# Redesigning a nanobody against a fibronectin type III domain protein

The target is a fibronectin type III domain-containing protein from Streptosporangiales.

Target sequence: MTALAPRALKVTADQGALVELRWTLPADARRYPVVLQRSPVKKGEQAITALTQGTTSTRVAGLDPDAGYCFLVGVPLRISESTTVAWSKPTCIRGAVARSAQ

Starting nanobody, numbered sequentially along the chain: QVKLEESGGGLVQAGGSLRLSCAASGSVSDIQALGWFRQAPGKEREFVADIFFVDGNIYYADSVKGRFTIYRDNYKNTVYLQMNSLKPEDTAVYYCNALLLSTLKDYWGQGTQVTVSS

Co-folded model of the target and the binder:
């Protein structure tokens, strides 16, 4: 499971309301779709964005330029009795601190 | 909430075919993937096949590749599982499964029995 998690998630540009993220995928993970999770989100906003198979970068818009955020990228896996997401380590901006993944 | 309604199960002889259907209703815009798991008596539930809605990519368990085909109606939130060359080991309750984007958790239909006799 962890072997398929996206790696090296980093912020490559931060323009306040717009942030660019990049990551790498293990070779065996490239055939799976990708999801992005951001926190916090406002009431009614979706925390999770669906990305296409093999995606290694994205832009996140509509952020509050004065707020901190944390991001995770994951691969949803169908290898057990139910779906399990292989998540990256979090990366954060503007002083935000990631809570434990546990 | 998403509702999943399955149909198409039954009894068939080995080597035969069946087609299962699963229609999703309710909060369907939240569906990330729609597909099938199965559970044979005394075994844990296992993945069979699904379609991810973001890009249309299809995934199969190794045990069914080449024999089963999953496809989606372009205008409905319905997926079909065409099961060919059925074997007695395919006997199971087949559950429609939705992976919801907002929670990344599985939601389940009621199940439909498929029985393959020799």
């Amino acid at each position: 499971m962890t072997a398929l998690a996206p790696r090296a998630l980093k912020v490559t540009a931060d323009q306040g309301a717009l942030v660019e993220l990049r990551w790498t995928l293990p070779a065996d993970a490239r055939r799976y779709p990708v999801v992005l999770q951001r926190s916090p989100v406002k009431k009614g906003e979706q925390a999770i964005t669906a990305l296409t198979q093999g995606t290694t970068s994205t832009r996140v818009a509509g952020l509050d330029p004065d707020a901190g955020y944390c991001f995770l990228v994951g691969v949803p896996l169908r290898i057990s009795e139910s779906t399990t997401v292989a998540w990256s380590k979090p990366t954060c901006i503007r002083g935000a601190v990631a809570r434990s993944a546990q | 909430q998403v509702k999943l309604e399955e149909s198409g199960g039954g009894l068939v002889q080995a080597g035969g075919s069946l087609r299962l259907s699963c229609a999703a209703s309710g909060s369907v815009s939240d569906i990330q993937a729609l597909g099938w798991f199965r559970q044979a008596p005394g075994k844990e539930r296992e993945f069979v096949a699904d379609i991810f809605f973001v890009d249309g990519n299809i995934y199969y368990a190794d045990s069914v590749k080449g024999r089963f085909t999953i496809y989606r109606d372009n205008y409905k939130n319905t997926v079909y599982l065409q099961m060919n060359s059925l074997k007695p080991e395919d006997t199971a309750v087949y559950y429609c499964n939705a992976l919801l984007l907002s929670t990344l958790k599985d939601y389940w239909g009621q199940g439909t029995q498929v029985t393959v006799s020799s």

All structures and binding effects here come from computation, not experiment.

## 1. F52W and N57S

True or false: F52W with N57S would cost the starting binder some binding. False; it is predicted to gain.

In the binder's CDR2, W52 lies against target P33 and P76 as phenylalanine did, while S57 gives up asparagine's hydrogen bond to target Q53. A broader aromatic ring may suit the prolines, but either substitution could be responsible. Both are kept in the parent, the best design so far, on which the next is built.

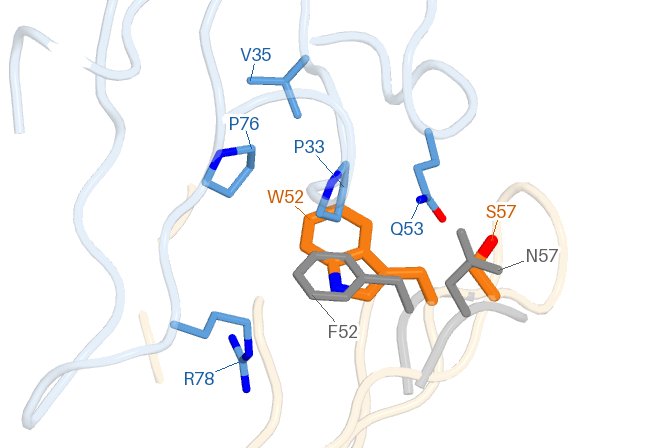
F52W and N57S near target P33, Q53 and P76, with old side chains gray, new ones orange and target residues blue. Only one of the repeated predictions is pictured each time, with dashes for its possible hydrogen bonds; the text goes by what most predictions agree on, which may be fewer bonds.

## 2. W52F and D55G

Imagine a binder differing from the parent only by W52F and D55G. How would its affinity compare? It is predicted to be far lower.

No reliable complex emerges. The parent's W52 covers target P33 and P76, and its D55 rests against target T52. Both side chains shrink, and glycine may also loosen CDR2. Neither substitution is kept.

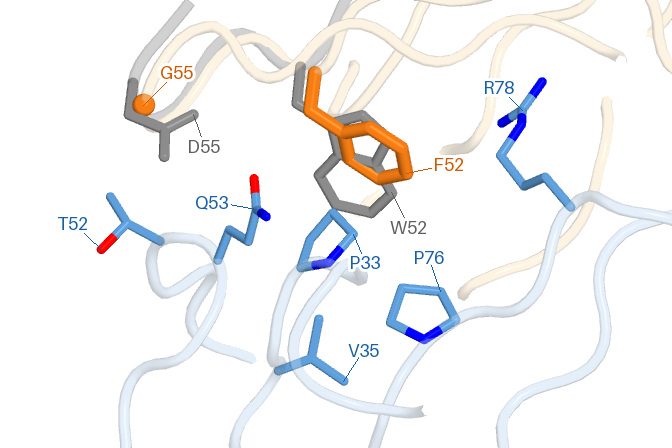
W52F and D55G near target P33, T52 and P76.

## 3. D50E and L101R

Claim: the variant with D50E and L101R binds about as well as the parent. True or false? False; its modelled binding is much worse.

The parent's D50, in CDR2, forms a salt bridge with target R78, and L101, in CDR3, contacts target I48 and A50. The variant has no dependable pose and is dropped. Glutamate may overreach the salt bridge, or arginine may bring charge to a nonpolar patch.

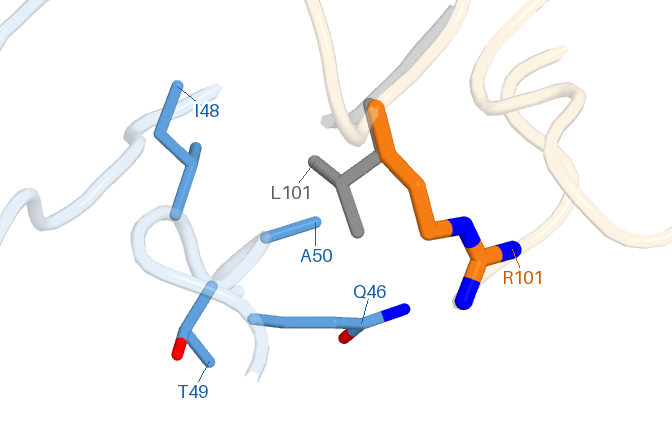
L101R near target I48 and A50, overlaid on the parent's pose.

## 4. N97L

Is N97L harmful or helpful? Very harmful, by prediction.

The parent's N97, in CDR3, hydrogen-bonds to target R78. Leucine is similar in size but cannot make that bond, which may explain why no convincing complex forms. Asparagine stays.

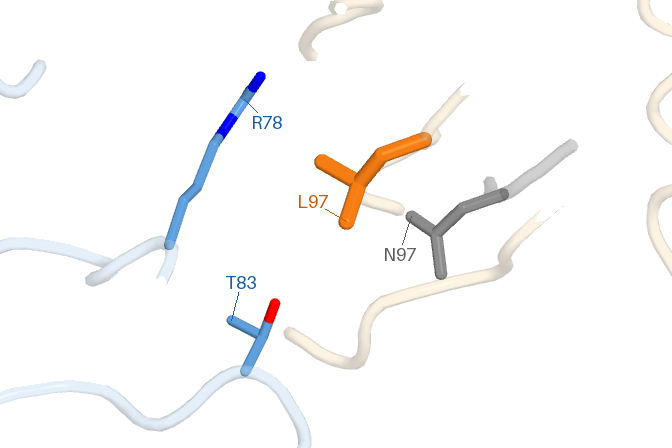
N97L near target R78 and T83.

## 5. D55N

If D55N were made, would the binder be stronger or weaker? Much weaker, the prediction says.

The variant has no trustworthy pose, so aspartate stays. Asparagine keeps the shape and removes the charge, suggesting that the charge matters. Yet the parent's D55 simply rests on target T52, with no salt bridge, so the contacts leave this unexplained.

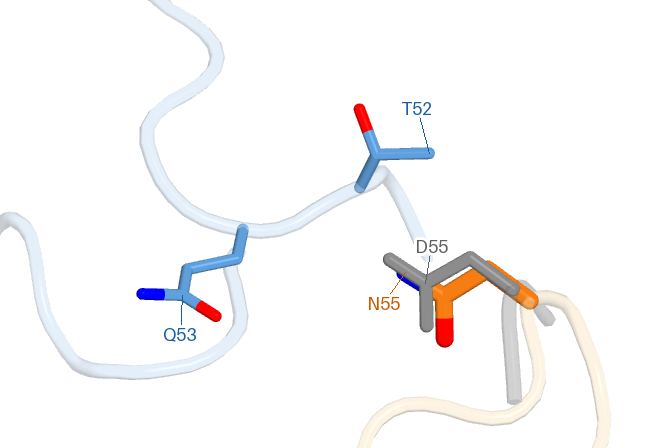
D55N near target T52 and Q53, overlaid on the parent's pose.

## 6. N97W

True or false: N97W would cost the binder some binding. True; the predicted loss is large.

The binding position becomes uncertain, and the design is discarded. Tryptophan can stack against arginine, but here it probably crowds the site while removing the oxygen through which the binder's N97 holds target R78.

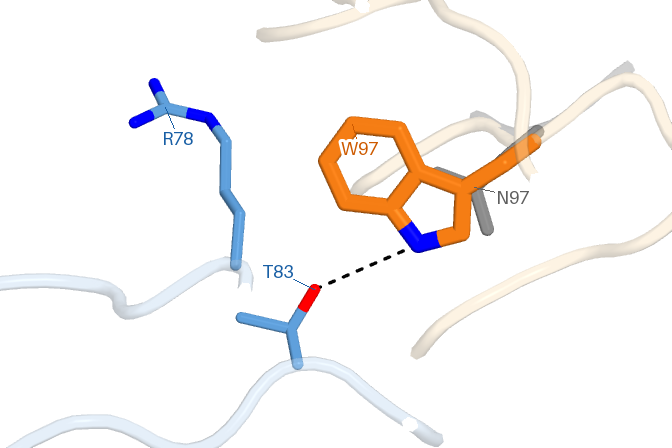
N97W near target R78 and T83.

## 7. D50Y and D55Y

Suppose the parent carries D50Y and D55Y. How does affinity compare? It is expected to be far lower.

Bulky neutral rings replace the binder's acid pairing with target R78 and the one beside target T52. No reliable complex results. Lost charge or added bulk at either site could be the cause, and both aspartates remain.

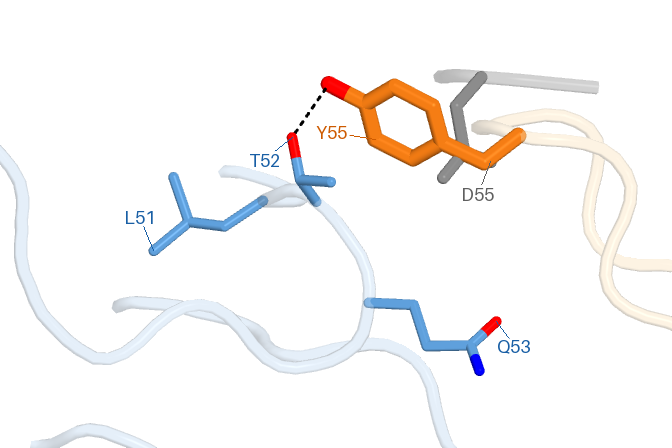
D55Y near target L51, T52 and Q53.

## 8. Q32F

Claim: the Q32F variant and the parent bind about equally. True or false? False; the variant is predicted to bind better.

Glutamine at this CDR1 position contacts only target A50, whereas phenylalanine also reaches target P33 and V35. The ring plausibly covers this nonpolar patch better than a polar amide does. This design becomes the parent.

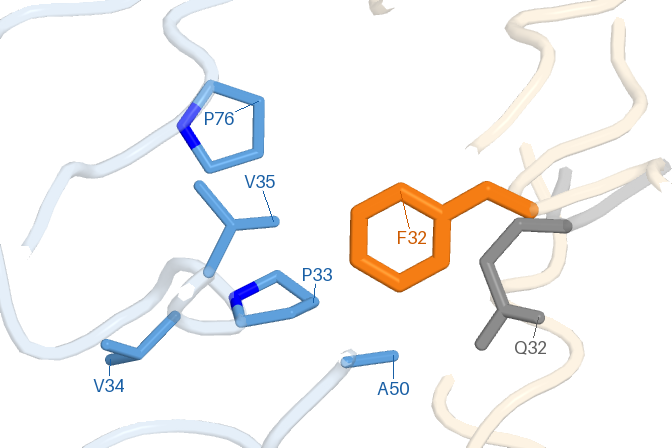
Q32F near target P33, V35 and A50.

## 9. K105R

Is K105R helpful or harmful? Neither, as far as the prediction shows.

Neither side chain at this CDR3 position makes lasting contact with the target, and the positive charge is preserved. The parent keeps lysine.

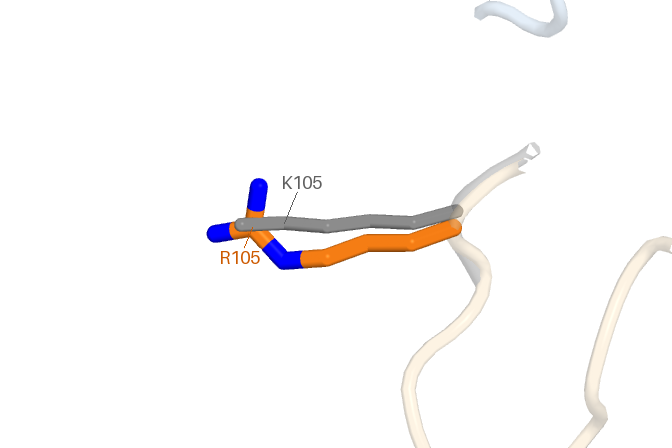
K105R, with no target residue close enough to draw.

## 10. F53K

Would F53K make a stronger or weaker binder? A much stronger one, by prediction.

Neither phenylalanine nor lysine at this CDR2 position steadily touches the target. Elsewhere, binder D50 adds a salt bridge to target R31 and binder V54 reaches target P33, while binder F37 and D106 lose contact with target S82. The effect seems indirect, perhaps through a change in how the loop sits. F53K joins the parent.

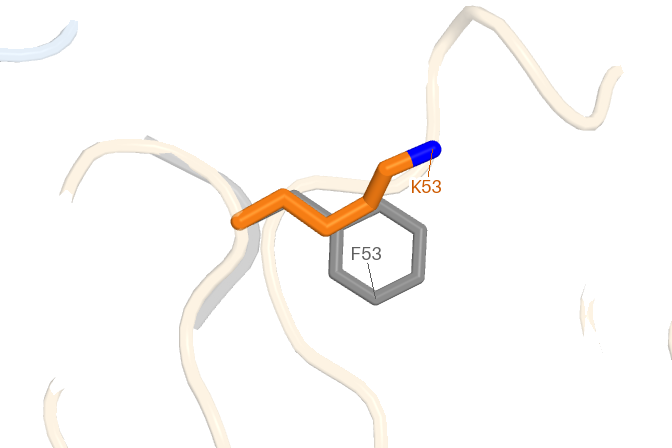
F53K, with no target residue near enough to show.

## 11. L99I

True or false: L99I would give up some binding. True; computed binding falls sharply.

In CDR3, isoleucine keeps leucine's contact with target T83 and adds target R78. However, binder D50 loses its bridge to target R31, and framework R45 loses its hydrogen bond to the backbone of target E81. Branching closer to the backbone may nudge the interface out of alignment. Leucine stays.

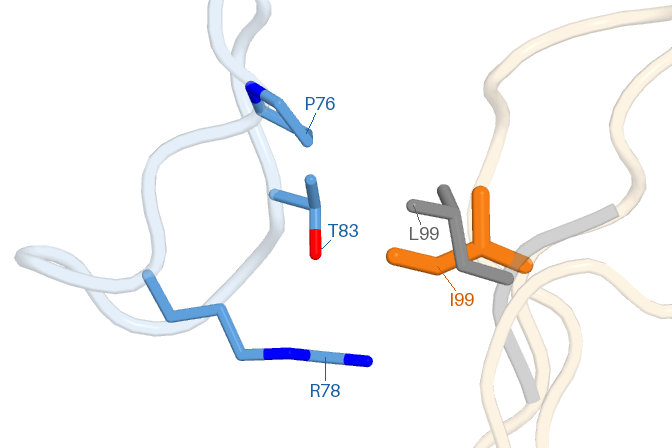
L99I near target P76, R78 and T83.

## 12. S102L

Imagine the parent with only S102L changed. How would affinity compare? It is predicted to be roughly unchanged.

This CDR3 serine only grazes target Q46 and I48, and leucine only grazes I48. A greasier side chain seems to gain little where so little is buried, and it is not adopted.

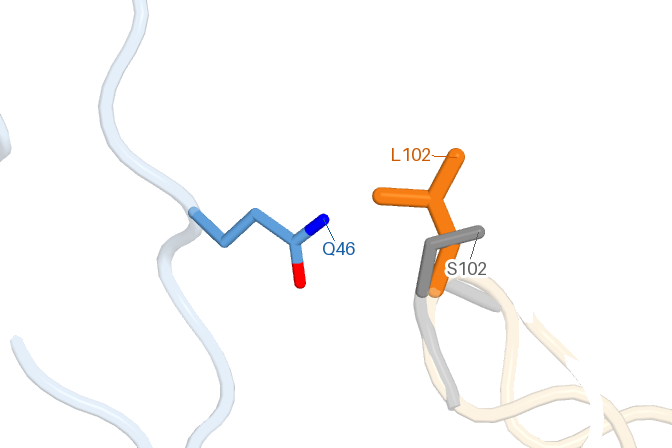
S102L near target Q46.

## 13. V54W

Claim: V54W leaves binding about the same. True or false? False; the variant is predicted to bind far worse.

Valine in CDR2 nestles against target P33, A50, L51 and T52, while tryptophan keeps only P33 and T52. Binder D55 also loses its hold on target T52 and the Q53 backbone, and binder D50 its bridge to target R31. The ring probably props the loop away from a snug site, so valine remains.

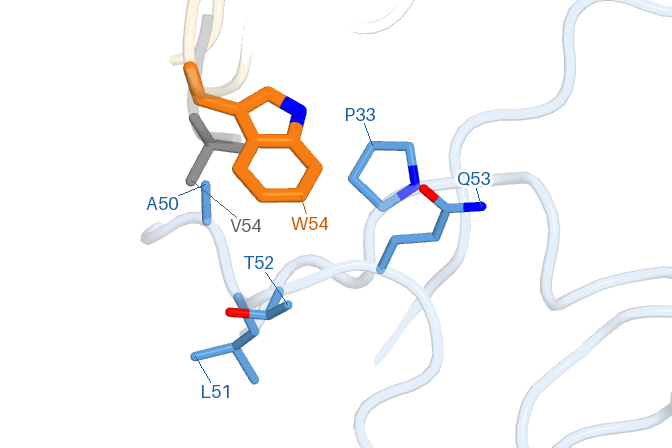
V54W near target P33, A50, L51 and T52.

## 14. F32L

Is F32L harmful or helpful? Strongly harmful in the prediction.

The parent's F32 covers target P33, V35 and A50, but leucine merely brushes the last two. The bridge from binder D50 to target R31 also disappears. Taken with glutamine's result, this suggests the patch needs the ring's reach and flat face as well as nonpolar character. Phenylalanine stays.

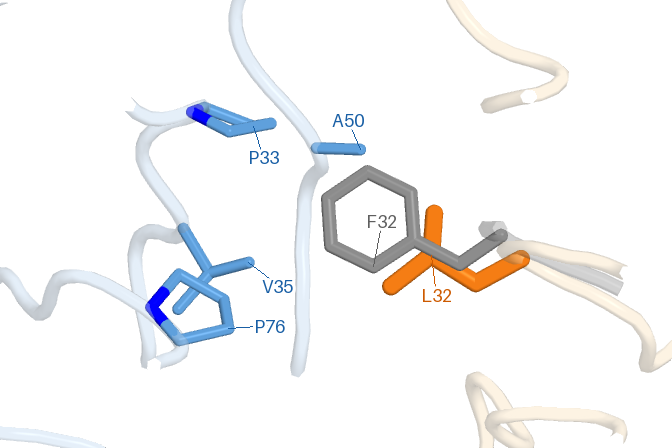
F32L near target P33, V35 and A50.

## 15. Y59R and L104F

With Y59R and L104F, would you call the binder stronger or weaker? Far weaker, as modelled.

In CDR2, tyrosine rests on target R31, whereas arginine moves to target Y32 and brings its positive charge near target R78. In CDR3, F104 contacts target V35, I48, V85 and W87, just as leucine does. Repulsion is a plausible cause, though phenylalanine's bulk may contribute. Both are dropped.

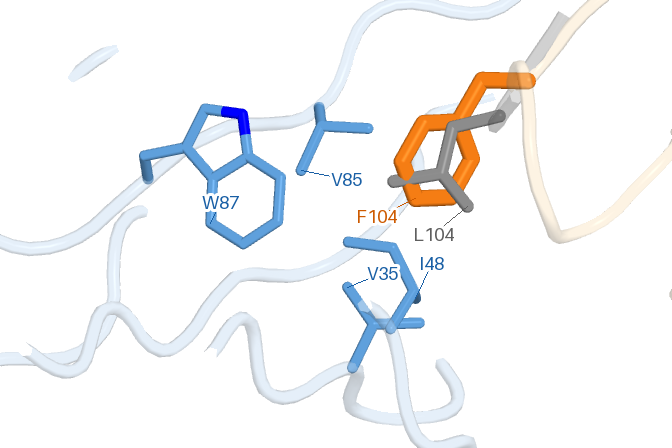
L104F near target V35, I48, V85 and W87.

## 16. W52F and D55G

True or false: W52F with D55G would cost the current parent, which carries F32 and K53, some binding. True; a large loss is predicted.

This time there is a pose to inspect. Binder F52 keeps tryptophan's contacts with target P33, P76 and R78, but G55 loses both target T52 and the hydrogen bond to the target's Q53 backbone. That points toward position 55, as D55N did, without clearing W52F. The parent stands.

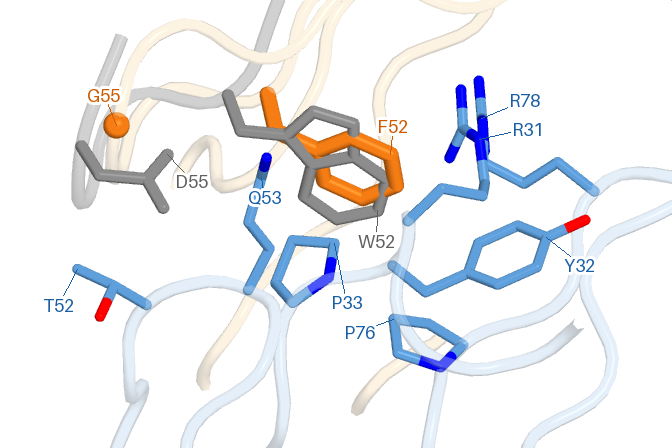
W52F and D55G near target P33, T52, Q53, P76 and R78.

## 17. W52F and S57R

Picture the parent with W52F and S57R. How would affinity compare? It is computed to be much lower.

Binder R57 hydrogen-bonds to target Q53, which serine hardly reaches. But binder F52 loses tryptophan's contact with target R78, and binder D50 loses its bridge to target R31. The smaller ring or the added positive charge could be responsible, and neither is kept.

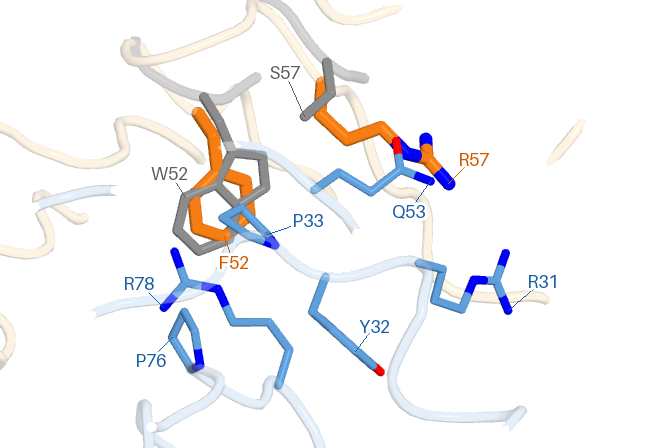
W52F and S57R near target R31, P33, Q53, P76 and R78.

## 18. Y59D and N97Y

Claim: the variant with Y59D and N97Y matches the parent. True or false? False; predicted binding is far worse.

No credible pose emerges, and the design is set aside. The binder gives up the ring resting on target R31 and the amide bonded to target R78. An acid near these arginines might seem suitable, but its effect is unknown because it comes with another bulky replacement for N97.

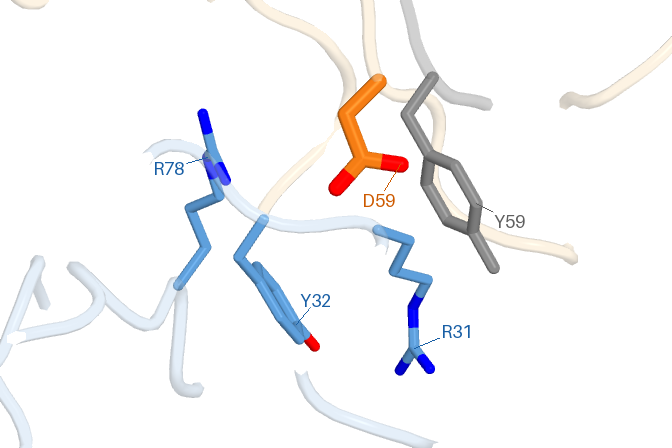
Y59D near target R31, Y32 and R78.

## 19. D50E and L104F

Are D50E and L104F together harmful or helpful? They are predicted to be very harmful.

The parent's D50 bridges target R31 and R78, while its L104 sits among target V35, I48, V85 and W87. The variant has no reliable pose and is dropped. Since L104F gave a pose in design 15 and neither D50E design does, the longer acid is the likelier cause, though it is never tested alone.

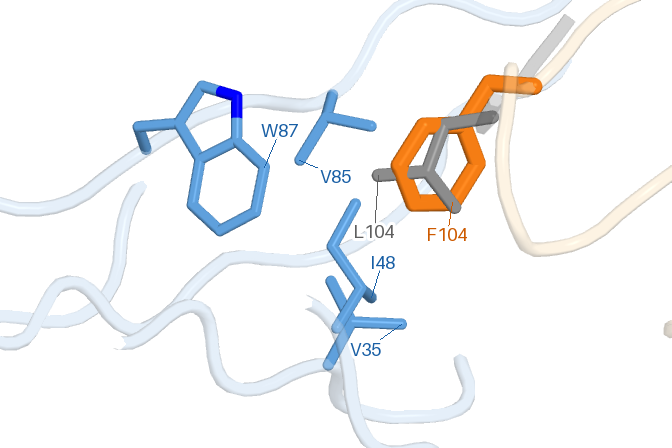
L104F near target V35, I48, V85 and W87.

## What this target wants

The best overall is design 10, carrying Q32F, F52W, F53K and N57S. It has a confidently modelled interface and is predicted to bind far better than the starting nanobody.

Final sequence: QVKLEESGGGLVQAGGSLRLSCAASGSVSDIFALGWFRQAPGKEREFVADIWKVDGSIYYADSVKGRFTIYRDNYKNTVYLQMNSLKPEDTAVYYCNALLLSTLKDYWGQGTQVTVSS

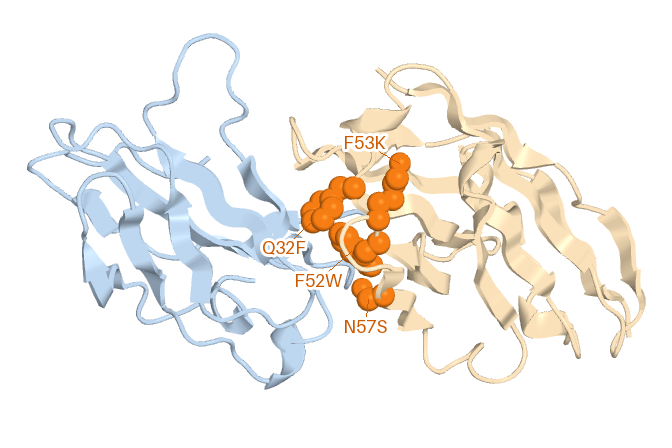
The final complex, with the target pale blue, the binder pale orange and side chains that differ from the start as orange spheres.

The predictions favor surrounding target R78 with the binder's short polar side chains: D50 and D106 for salt bridges and N97 for a hydrogen bond. Binder D50 also reaches target R31, where binder Y59 rests. Binder D106 hydrogen-bonds to target T83, and framework R45 to the backbone of target E81.

On the nonpolar surface, they favor aromatic binder F32 over target P33, V35 and A50, with W52 against the target's prolines and compact V54 beside them. Binder L99 meets target T83, L101 meets I48 and A50, and L104 covers V35, I48, V85 and W87. Evidence for W52, L101 and L104 comes only from paired substitutions.

The predictions also favor aspartate at binder position 55 and lysine over phenylalanine at 53, for reasons the contacts do not settle. They argue against hydrophobic replacements for binder N97, tryptophan at 54, leucine at 32 and isoleucine at 99. More tentatively, they discourage altering D50 or placing positive charge near target R78. Binder positions 102 and 105 tolerate the substitutions tried but offer no predicted gain.